How do you hold a surface that is greasy in the middle and charged around the edge? That is the problem this site poses. The target is a YciI family protein from Alphaproteobacteria, and here is its sequence: MYIITLTLTGLKSKAPDFIAAHNAWITQGFDDGVFVLVGGLKPQGGGVILAGGSDITSIEERVSEDPFVAEGIAIPHIQEVAPARTDPRLSFLSCASS

Picture its site as three zones. Near one end, a loop carries Thr9, Gly10 and Leu11, with the basic Lys14 and the aromatic Phe18 just beyond. Across the middle run helix residues with acidic side chains, Glu60, Glu65 and Glu71, and Val63 and Ala70 sit among them. Then comes a strand with Ile75, Pro76 and Ile78, which is plainly hydrophobic.

Our binder is an 82-residue minibinder of three helices, and it starts like this: SDADEQEAMKVLRQMIKAMKKAAPVLVKEADEAKARKVLGEIFKKYEPKVPDDPELKYILRERFKFLFNAIIRRVQAAKAAQ

A model of the two together, with the target as the first chain:
Amino acid sequence: MYIITLTLTGLKSKAPDFIAAHNAWITQGFDDGVFVLVGGLKPQGGGVILAGGSDITSIEERVSEDPFVAEGIAIPHIQEVAPARTDPRLSFLSCASS
Amino acid sequence: SDADEQEAMKVLRQMIKAMKKAAPVLVKEADEAKARKVLGEIFKKYEPKVPDDPELKYILRERFKFLFNAIIRRVQAAKAAQ
Repeated sequence: MYIITLTLTGLKSKAPDFIAAHNAWITQGFDDGVFVLVGGLKPQGGGVILAGGSDITSIEERVSEDPFVAEGIAIPHIQEVAPARTDPRLSFLSCASS
Repeated sequence: SDADEQEAMKVLRQMIKAMKKAAPVLVKEADEAKARKVLGEIFKKYEPKVPDDPELKYILRERFKFLFNAIIRRVQAAKAAQ
């Protein structure tokens, strides 16, 4: 599984021009069955995404298509995680890459 | 300034376009040392065009690093498949 962090840059004042496209990109990630959770980072803002799957190359390509990443509004970081233990409600995450 | 921000966004788009154009050939050749050199030359071409603002330079460098690492991963995978 992957933890994706989107850190806002000094170009965040440009975010309103791209927010609709960014939200559509998020929706597509859920519709594709890739995104599990999307949330805001506190206290400053920016975002976090939990994504399933075992293919870092496909995750990198997907993140590159985020309008915020493409325009320099956000800097992405992808952390791969091999789940060791999960709550039973999240057992599907244990089937990720080995 | 807003003008500096617009110029940086333009340079970023140009650099990413150049990297994406080079990537299929670099992956097919599966030569990591050559890929690192070619991508480094692209960075050297575009980085000086960014206005002299530490934040704008940082944005370009971080976006370059992200795509650079993604391309190098694909080059390494192509080599391993030979």

Helices 1 and 3 do the touching; helix 2 stays off the target. On helix 1, Asp2 and Glu5 pair with the target's Lys14, Met9 covers Leu11, and Arg13 pairs with Glu71. On helix 3, Ile59 and Phe66 fill the greasy middle, while Arg73 pairs with Glu60. Structures and outcomes alike come from a prediction model; nothing here was measured in the lab.

Trial 1 makes two changes on helix 1, E5K and L12V. Glu5 lies against the target's Leu11 and forms a salt bridge with Lys14. Leu12 makes only slight contact with Ala70, Glu71 and Gly72. The double variant is a poorer predicted binder, so the start remains the best design so far. Lys5 still rests on Leu11, but its salt bridge is gone, and Val12 has no lasting contact. Asp2 and Arg13 lose their salt bridges too. A likely factor is like charge: a lysine now sits near the target's Lys14. The share of L12V can't be separated.

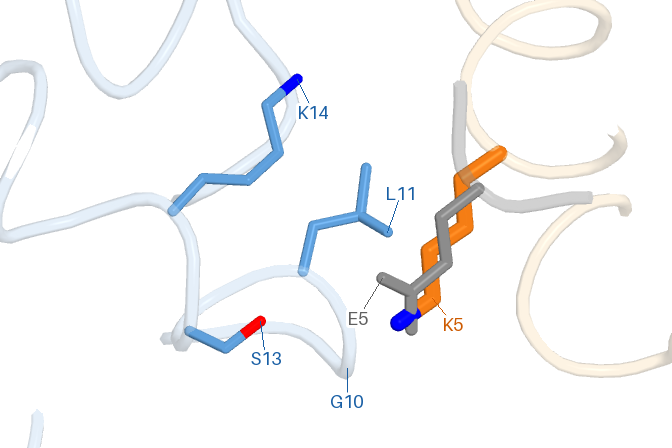
E5K, with the old side chain in gray, the new one in orange and target residues including Leu11 and Lys14 in blue. Dashes in these pictures mark polar contacts in a single prediction; the text counts only contacts that most of the models share.

Trial 2 returns to the start and makes Q6E and A77K. Gln6, on helix 1, just grazes the target's Lys14. Ala77, near the end of helix 3, touches nothing steadily. Predicted binding is improved, and this pair is carried forward. Glu6 now forms a salt bridge with Lys14, and Lys77 forms one with the target's Asp55. Asp2 and Glu5 give up their own pairings with Lys14, so at that end one acid partly replaces others. The wholly new attraction is at Asp55, which may be what helps, though the two changes were never tested apart.

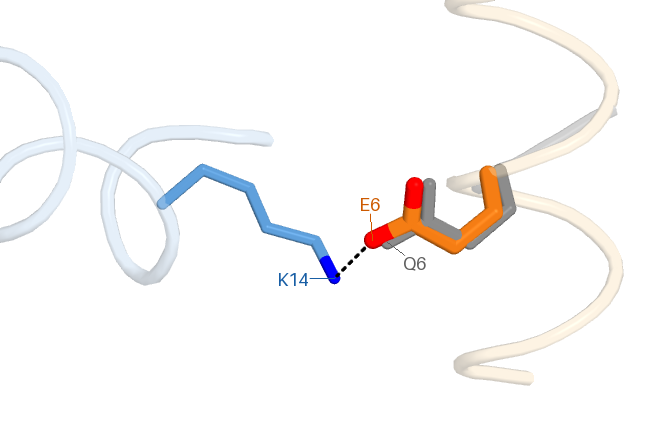
Q6E beside the target's Lys14.

Trial 3 puts two tyrosines on helix 3, E62Y and R73Y. Glu62 sits against the target's Ile75. Arg73 lies over Ile56 and Glu60 and forms a salt bridge with Glu60. The calculation strongly disfavors the pair, and the best design so far is kept. The model can't place either tyrosine with any certainty, so there are no new contacts to read. One plain loss is charge: tyrosine can't replace arginine's salt bridge to Glu60. How much each change costs is unknown.

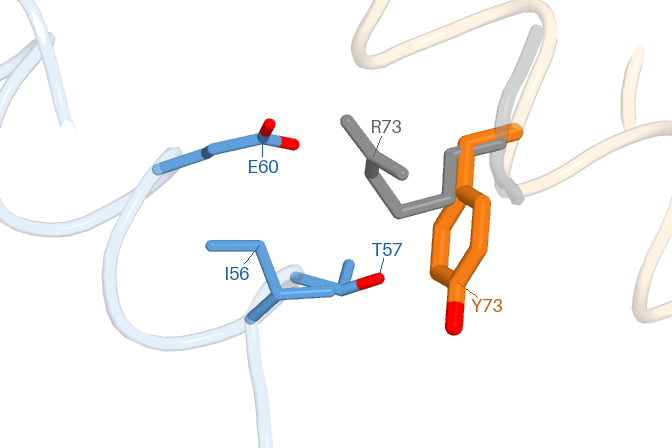
R73Y near the target's Ile56, Thr57 and Glu60.

Trial 4 goes to helix 2 with E41K. Glu41 faces away from the target and has no steady contact with it. Predicted binding is essentially unchanged, and the change is not carried forward. Lys41 touches nothing on the target either. A few contacts shift elsewhere: Glu5 and Leu56 gain one each, while Met9 and Phe66 lose one each. Reversing a charge this far from the interface probably has little to act on.

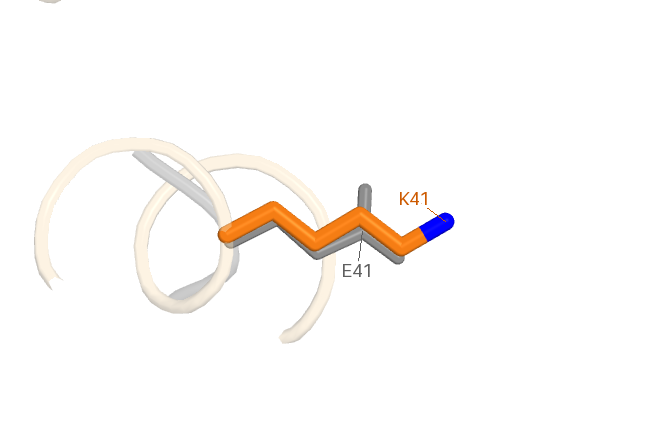
E41K on helix 2, with no target residue close enough to be drawn.

Trial 5 is I16R, in the middle of helix 1. Ile16 has no steady contact with the target, although acidic residues lie nearby. The variant is a far better predicted binder, and it becomes the best design so far. Arg16 forms a salt bridge with the target's Glu65 and lies against Ala70. Nearby, Lys20 gains a hydrogen bond to Ser64. The likely reason is simple charge matching: a basic side chain now meets an acidic one where the isoleucine met nothing.

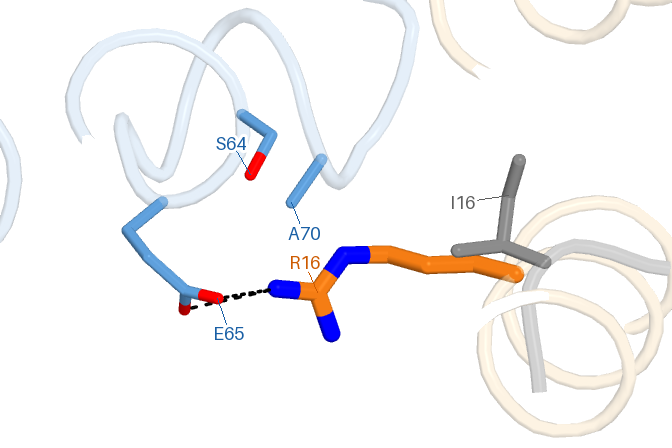
I16R, reaching the target's Ser64, Glu65 and Ala70.

Trial 6 returns to position 5 with E5D. In the current best, Glu5 lies against the target's Leu11 and Lys14. This one comes out level: predicted binding is unchanged, and Glu5 stays. Asp5 keeps Leu11 but no longer reaches Lys14. The negative charge is still there on a shorter side chain, and Glu6 can still serve Lys14, which may be why the loss doesn't show.

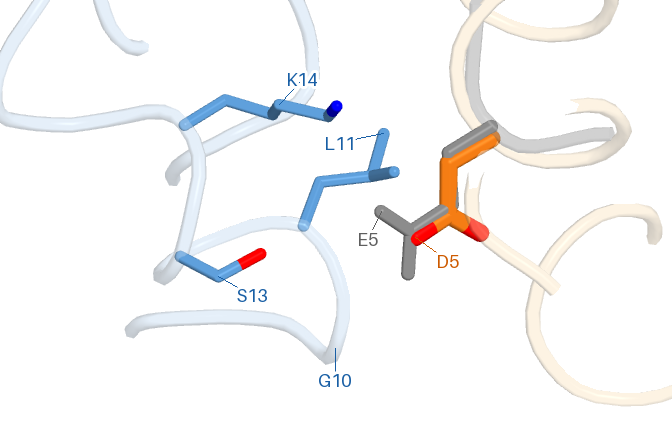
E5D near the target's Leu11 and Lys14.

Trial 7 changes two residues in the greasy center of helix 3, I59V and F66Y. Ile59 covers the target's Thr9, Leu11 and Gly72. Phe66 is buried against Glu60, Val63, Ser64, Pro76 and Ile78. Together they make a poorer predicted binder, and both are dropped. Val59 keeps Thr9 and Gly72 but loses Leu11. Tyr66 keeps every one of its contacts and adds a hydrogen bond to the backbone of Glu60. On contacts alone, the smaller valine looks the likelier cost, but the trial doesn't prove it.

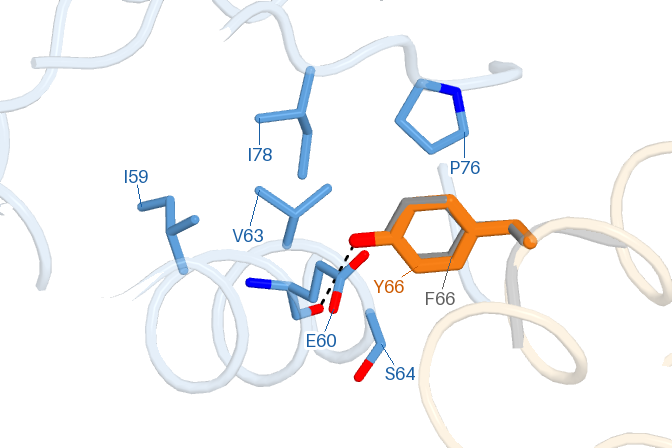
F66Y among the target's Glu60, Val63, Ser64, Pro76 and Ile78.

Trial 8 is E55D, at the start of the interface on helix 3. Glu55 lies against the target's Gly10 and hydrogen-bonds to its backbone. What happens when the side chain is shortened? Predicted binding is about the same, and the best design so far stands. Asp55 makes no steady contact at all, presumably because it is too short to reach. So the hydrogen bond to Gly10 seems to contribute little in this model.

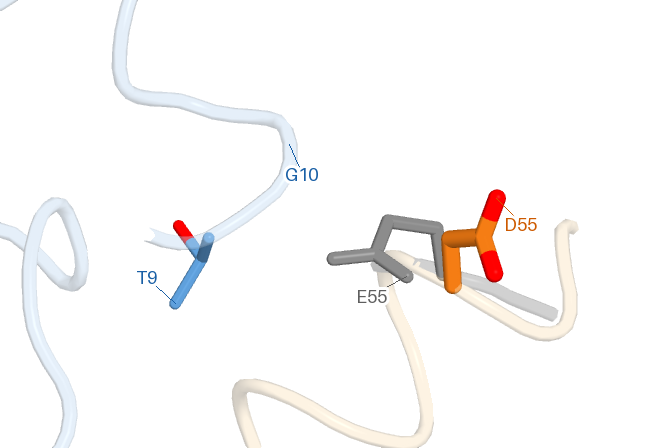
E55D near the target's Thr9 and Gly10.

Trial 9 pairs L56Q with E62I. Leu56 rests on the target's Leu11, and Glu62 rests on Ile75. This is a much poorer predicted binder, and neither change is kept. The model gives no trustworthy position for Gln56 or Ile62, so the contacts can't explain the result. A polar glutamine is a doubtful partner for Leu11, but an isoleucine facing Ile75 sounds sensible on paper. Which change does the damage?

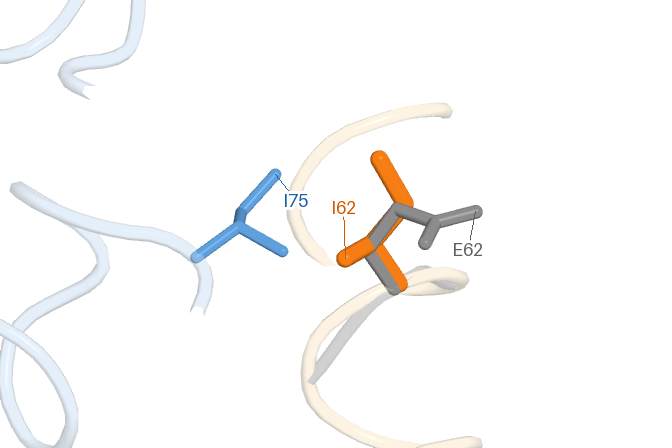
E62I beside the target's Ile75, with the variant laid onto the earlier design's pose.

Trial 10 helps, because it makes E62I alone. Glu62 is again the residue against the target's Ile75. The single change is still strongly disfavored by the calculation, and Glu62 stays. Here Ile62 is placed clearly, and it does touch Ile75. But its neighbors lose ground: Leu56 leaves Leu11, Tyr58 leaves Ile75, and Phe66 leaves Glu60. So E62I is enough by itself to cause a large predicted loss, and the share of L56Q in the previous trial stays open. The contacts show what is lost, not why this isoleucine disturbs it.

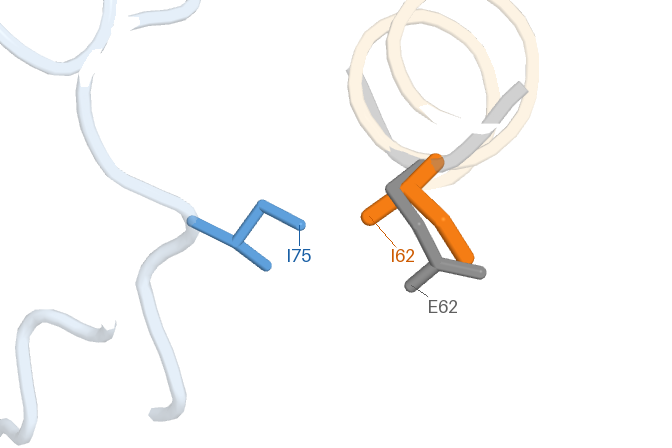
E62I alone, beside the target's Ile75.

Trial 11 combines L56E and L67K. Leu56 is the residue resting on the target's Leu11, while Leu67 makes only a passing contact with Ser64. The result is a poorer predicted binder, and the best design so far is unchanged. Glu56 has no steady contact. Lys67 does gain a salt bridge with the target's Glu61, yet that doesn't rescue the design. Lys20 and Tyr58 each lose a contact as well. A charged side chain is a poor match for Leu11, which may account for part of the drop.

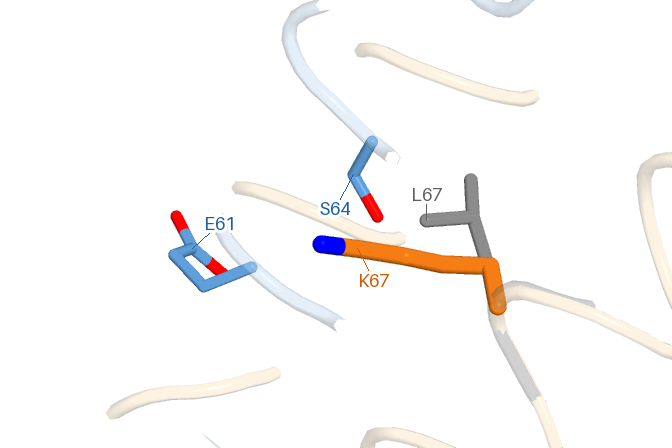
L67K near the target's Glu61 and Ser64.

Trial 12 makes R63I and R73H. Arg63 hydrogen-bonds to the backbone of the target's Val69 and Ala70 and lies against Ala70. Arg73 covers Ile56, Thr57 and Glu60, with a salt bridge to Glu60. The pair is favored by the calculation and is carried forward as the new best. Ile63 now sits on the target's Ile75, greasy against greasy, which is the likelier source of the gain. His73 keeps Glu60 through a hydrogen bond but gives up Ile56 and Thr57. The two effects are not separated here.

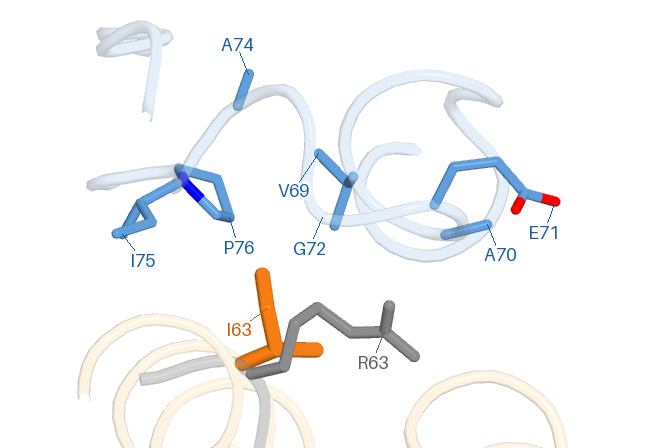
R63I near the target's Val69, Ala70 and Ile75.

Trial 13 tests R16Y with H73D. Arg16 forms a salt bridge with the target's Glu65, hydrogen-bonds to the backbone of Ser64 and lies on Ala70. His73 hydrogen-bonds to Glu60. Predicted binding holds level, and both residues stay as they were. Tyr16 keeps Ser64 and Ala70 but loses the salt bridge. Asp73 puts a negative charge close to Glu60, which should be unhelpful, while Arg74 gains a salt bridge with Glu61. That new pairing may offset some of the cost.

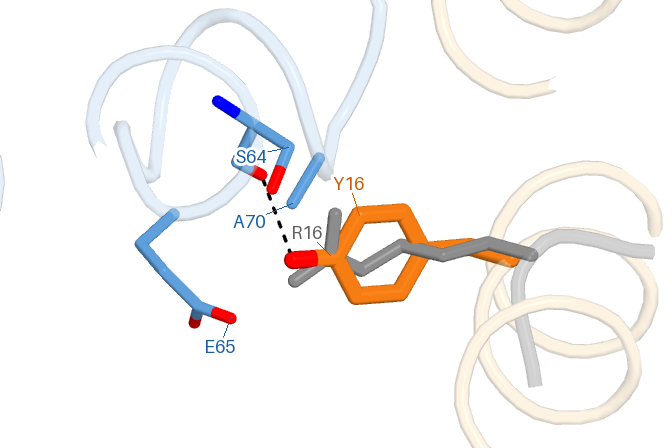
R16Y beside the target's Ser64, Glu65 and Ala70.

Trial 14 puts two earlier residues back, R16I and H73R. Arg16 and His73 have the contacts just described. Again there is no real change in predicted binding, and the best design so far holds. Ile16 keeps only Ala70. Arg73 recovers Ile56, Thr57 and the salt bridge with Glu60, and that may make up for the lost pairing with Glu65. So the large gain from Arg16 in trial 5 doesn't show as a matching loss in this background.

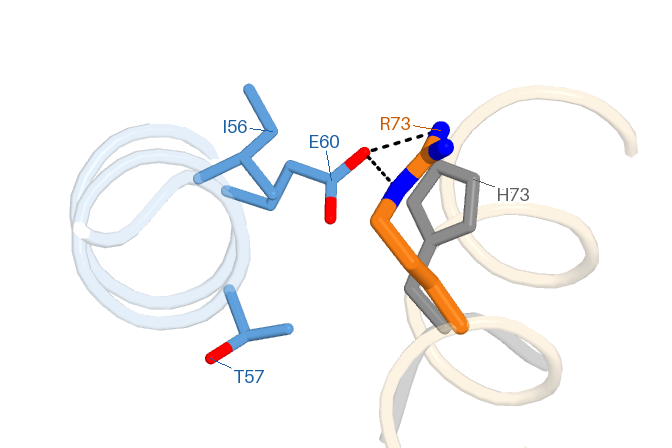
H73R near the target's Ile56, Thr57 and Glu60.

Trial 15 is M9Y on helix 1. Met9 lies across the target's Leu11, Lys14 and Phe18. The tyrosine is a poorer predicted binder, and Met9 stays. Tyr9 keeps Lys14 and turns to Glu71, gaining a hydrogen bond there, but it leaves Leu11 and Phe18. Losing those two greasy contacts probably costs more than the hydrogen bond returns.

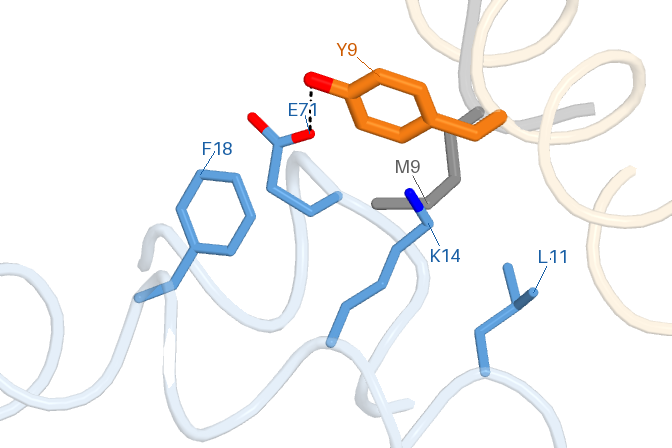
M9Y near the target's Leu11, Lys14, Phe18 and Glu71.

Trial 16 joins Y58R with H73R. Tyr58 rests on the target's Ile75, and His73 hydrogen-bonds to Glu60. Predicted binding is unchanged once more, and neither change is adopted. Arg58 makes only faint contact with Thr9 and Ile75. Arg73 regains Ile56 and its salt bridge with Glu60, which may balance what position 58 gives up.

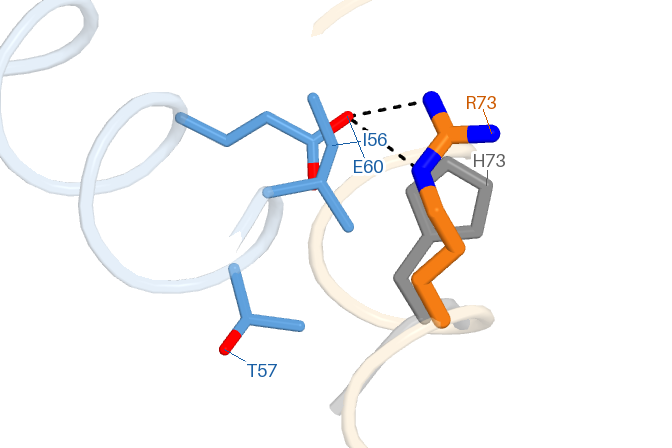
H73R, paired with Y58R, near the target's Ile56, Thr57 and Glu60.

That was the last trial. The overall best is the design from trial 12, carrying Q6E, I16R, R63I, R73H and A77K, and it is a far better predicted binder than the start: SDADEEEAMKVLRQMRKAMKKAAPVLVKEADEAKARKVLGEIFKKYEPKVPDDPELKYILREIFKFLFNAIIHRVQKAKAAQ

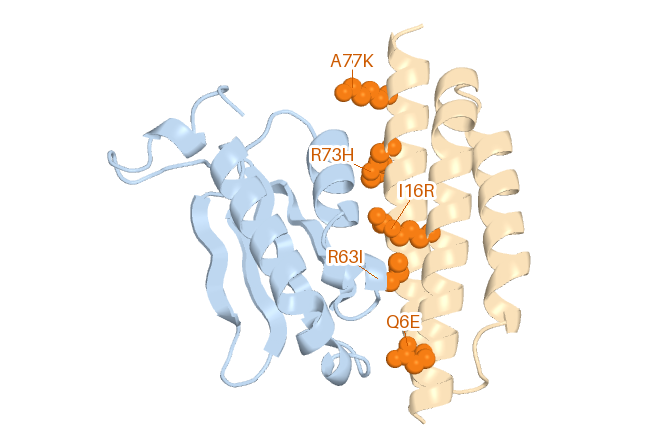
The whole final complex, target in pale blue and binder in pale orange, with the changed side chains as orange spheres.

So what does this target want from a binder, as far as the predictions go? Around the target's Leu11, they favor hydrophobic side chains: Met9 has the clearest support, since M9Y was tested alone, while Leu56 and Ile59 were only changed alongside others. Near Lys14 they favor acids on helix 1. Aspartate serves as well as glutamate at position 5, and lysine there came with a loss, though in a pair.

Facing the acidic helix, a basic residue at 16 gave the largest single gain, but later pairs with tyrosine or isoleucine there held level, so treat it as helpful rather than essential. Position 73 accepts histidine or arginine, and even aspartate in one pair; tyrosine appeared only in a pair that did badly. Lys77, opposite Asp55, and Ile63, on Ile75, each arrived in a winning pair, so their credit is shared.

The firmest warning concerns position 62: keep the glutamate. Isoleucine looks like the natural match for Ile75, yet alone it brought a large predicted loss. Avoid polar or charged replacements at 56 and trimming at 59, with the doubt that paired changes leave. And spend little effort on Glu41 or on the exact length of the acid at 55, where the predictions hardly moved.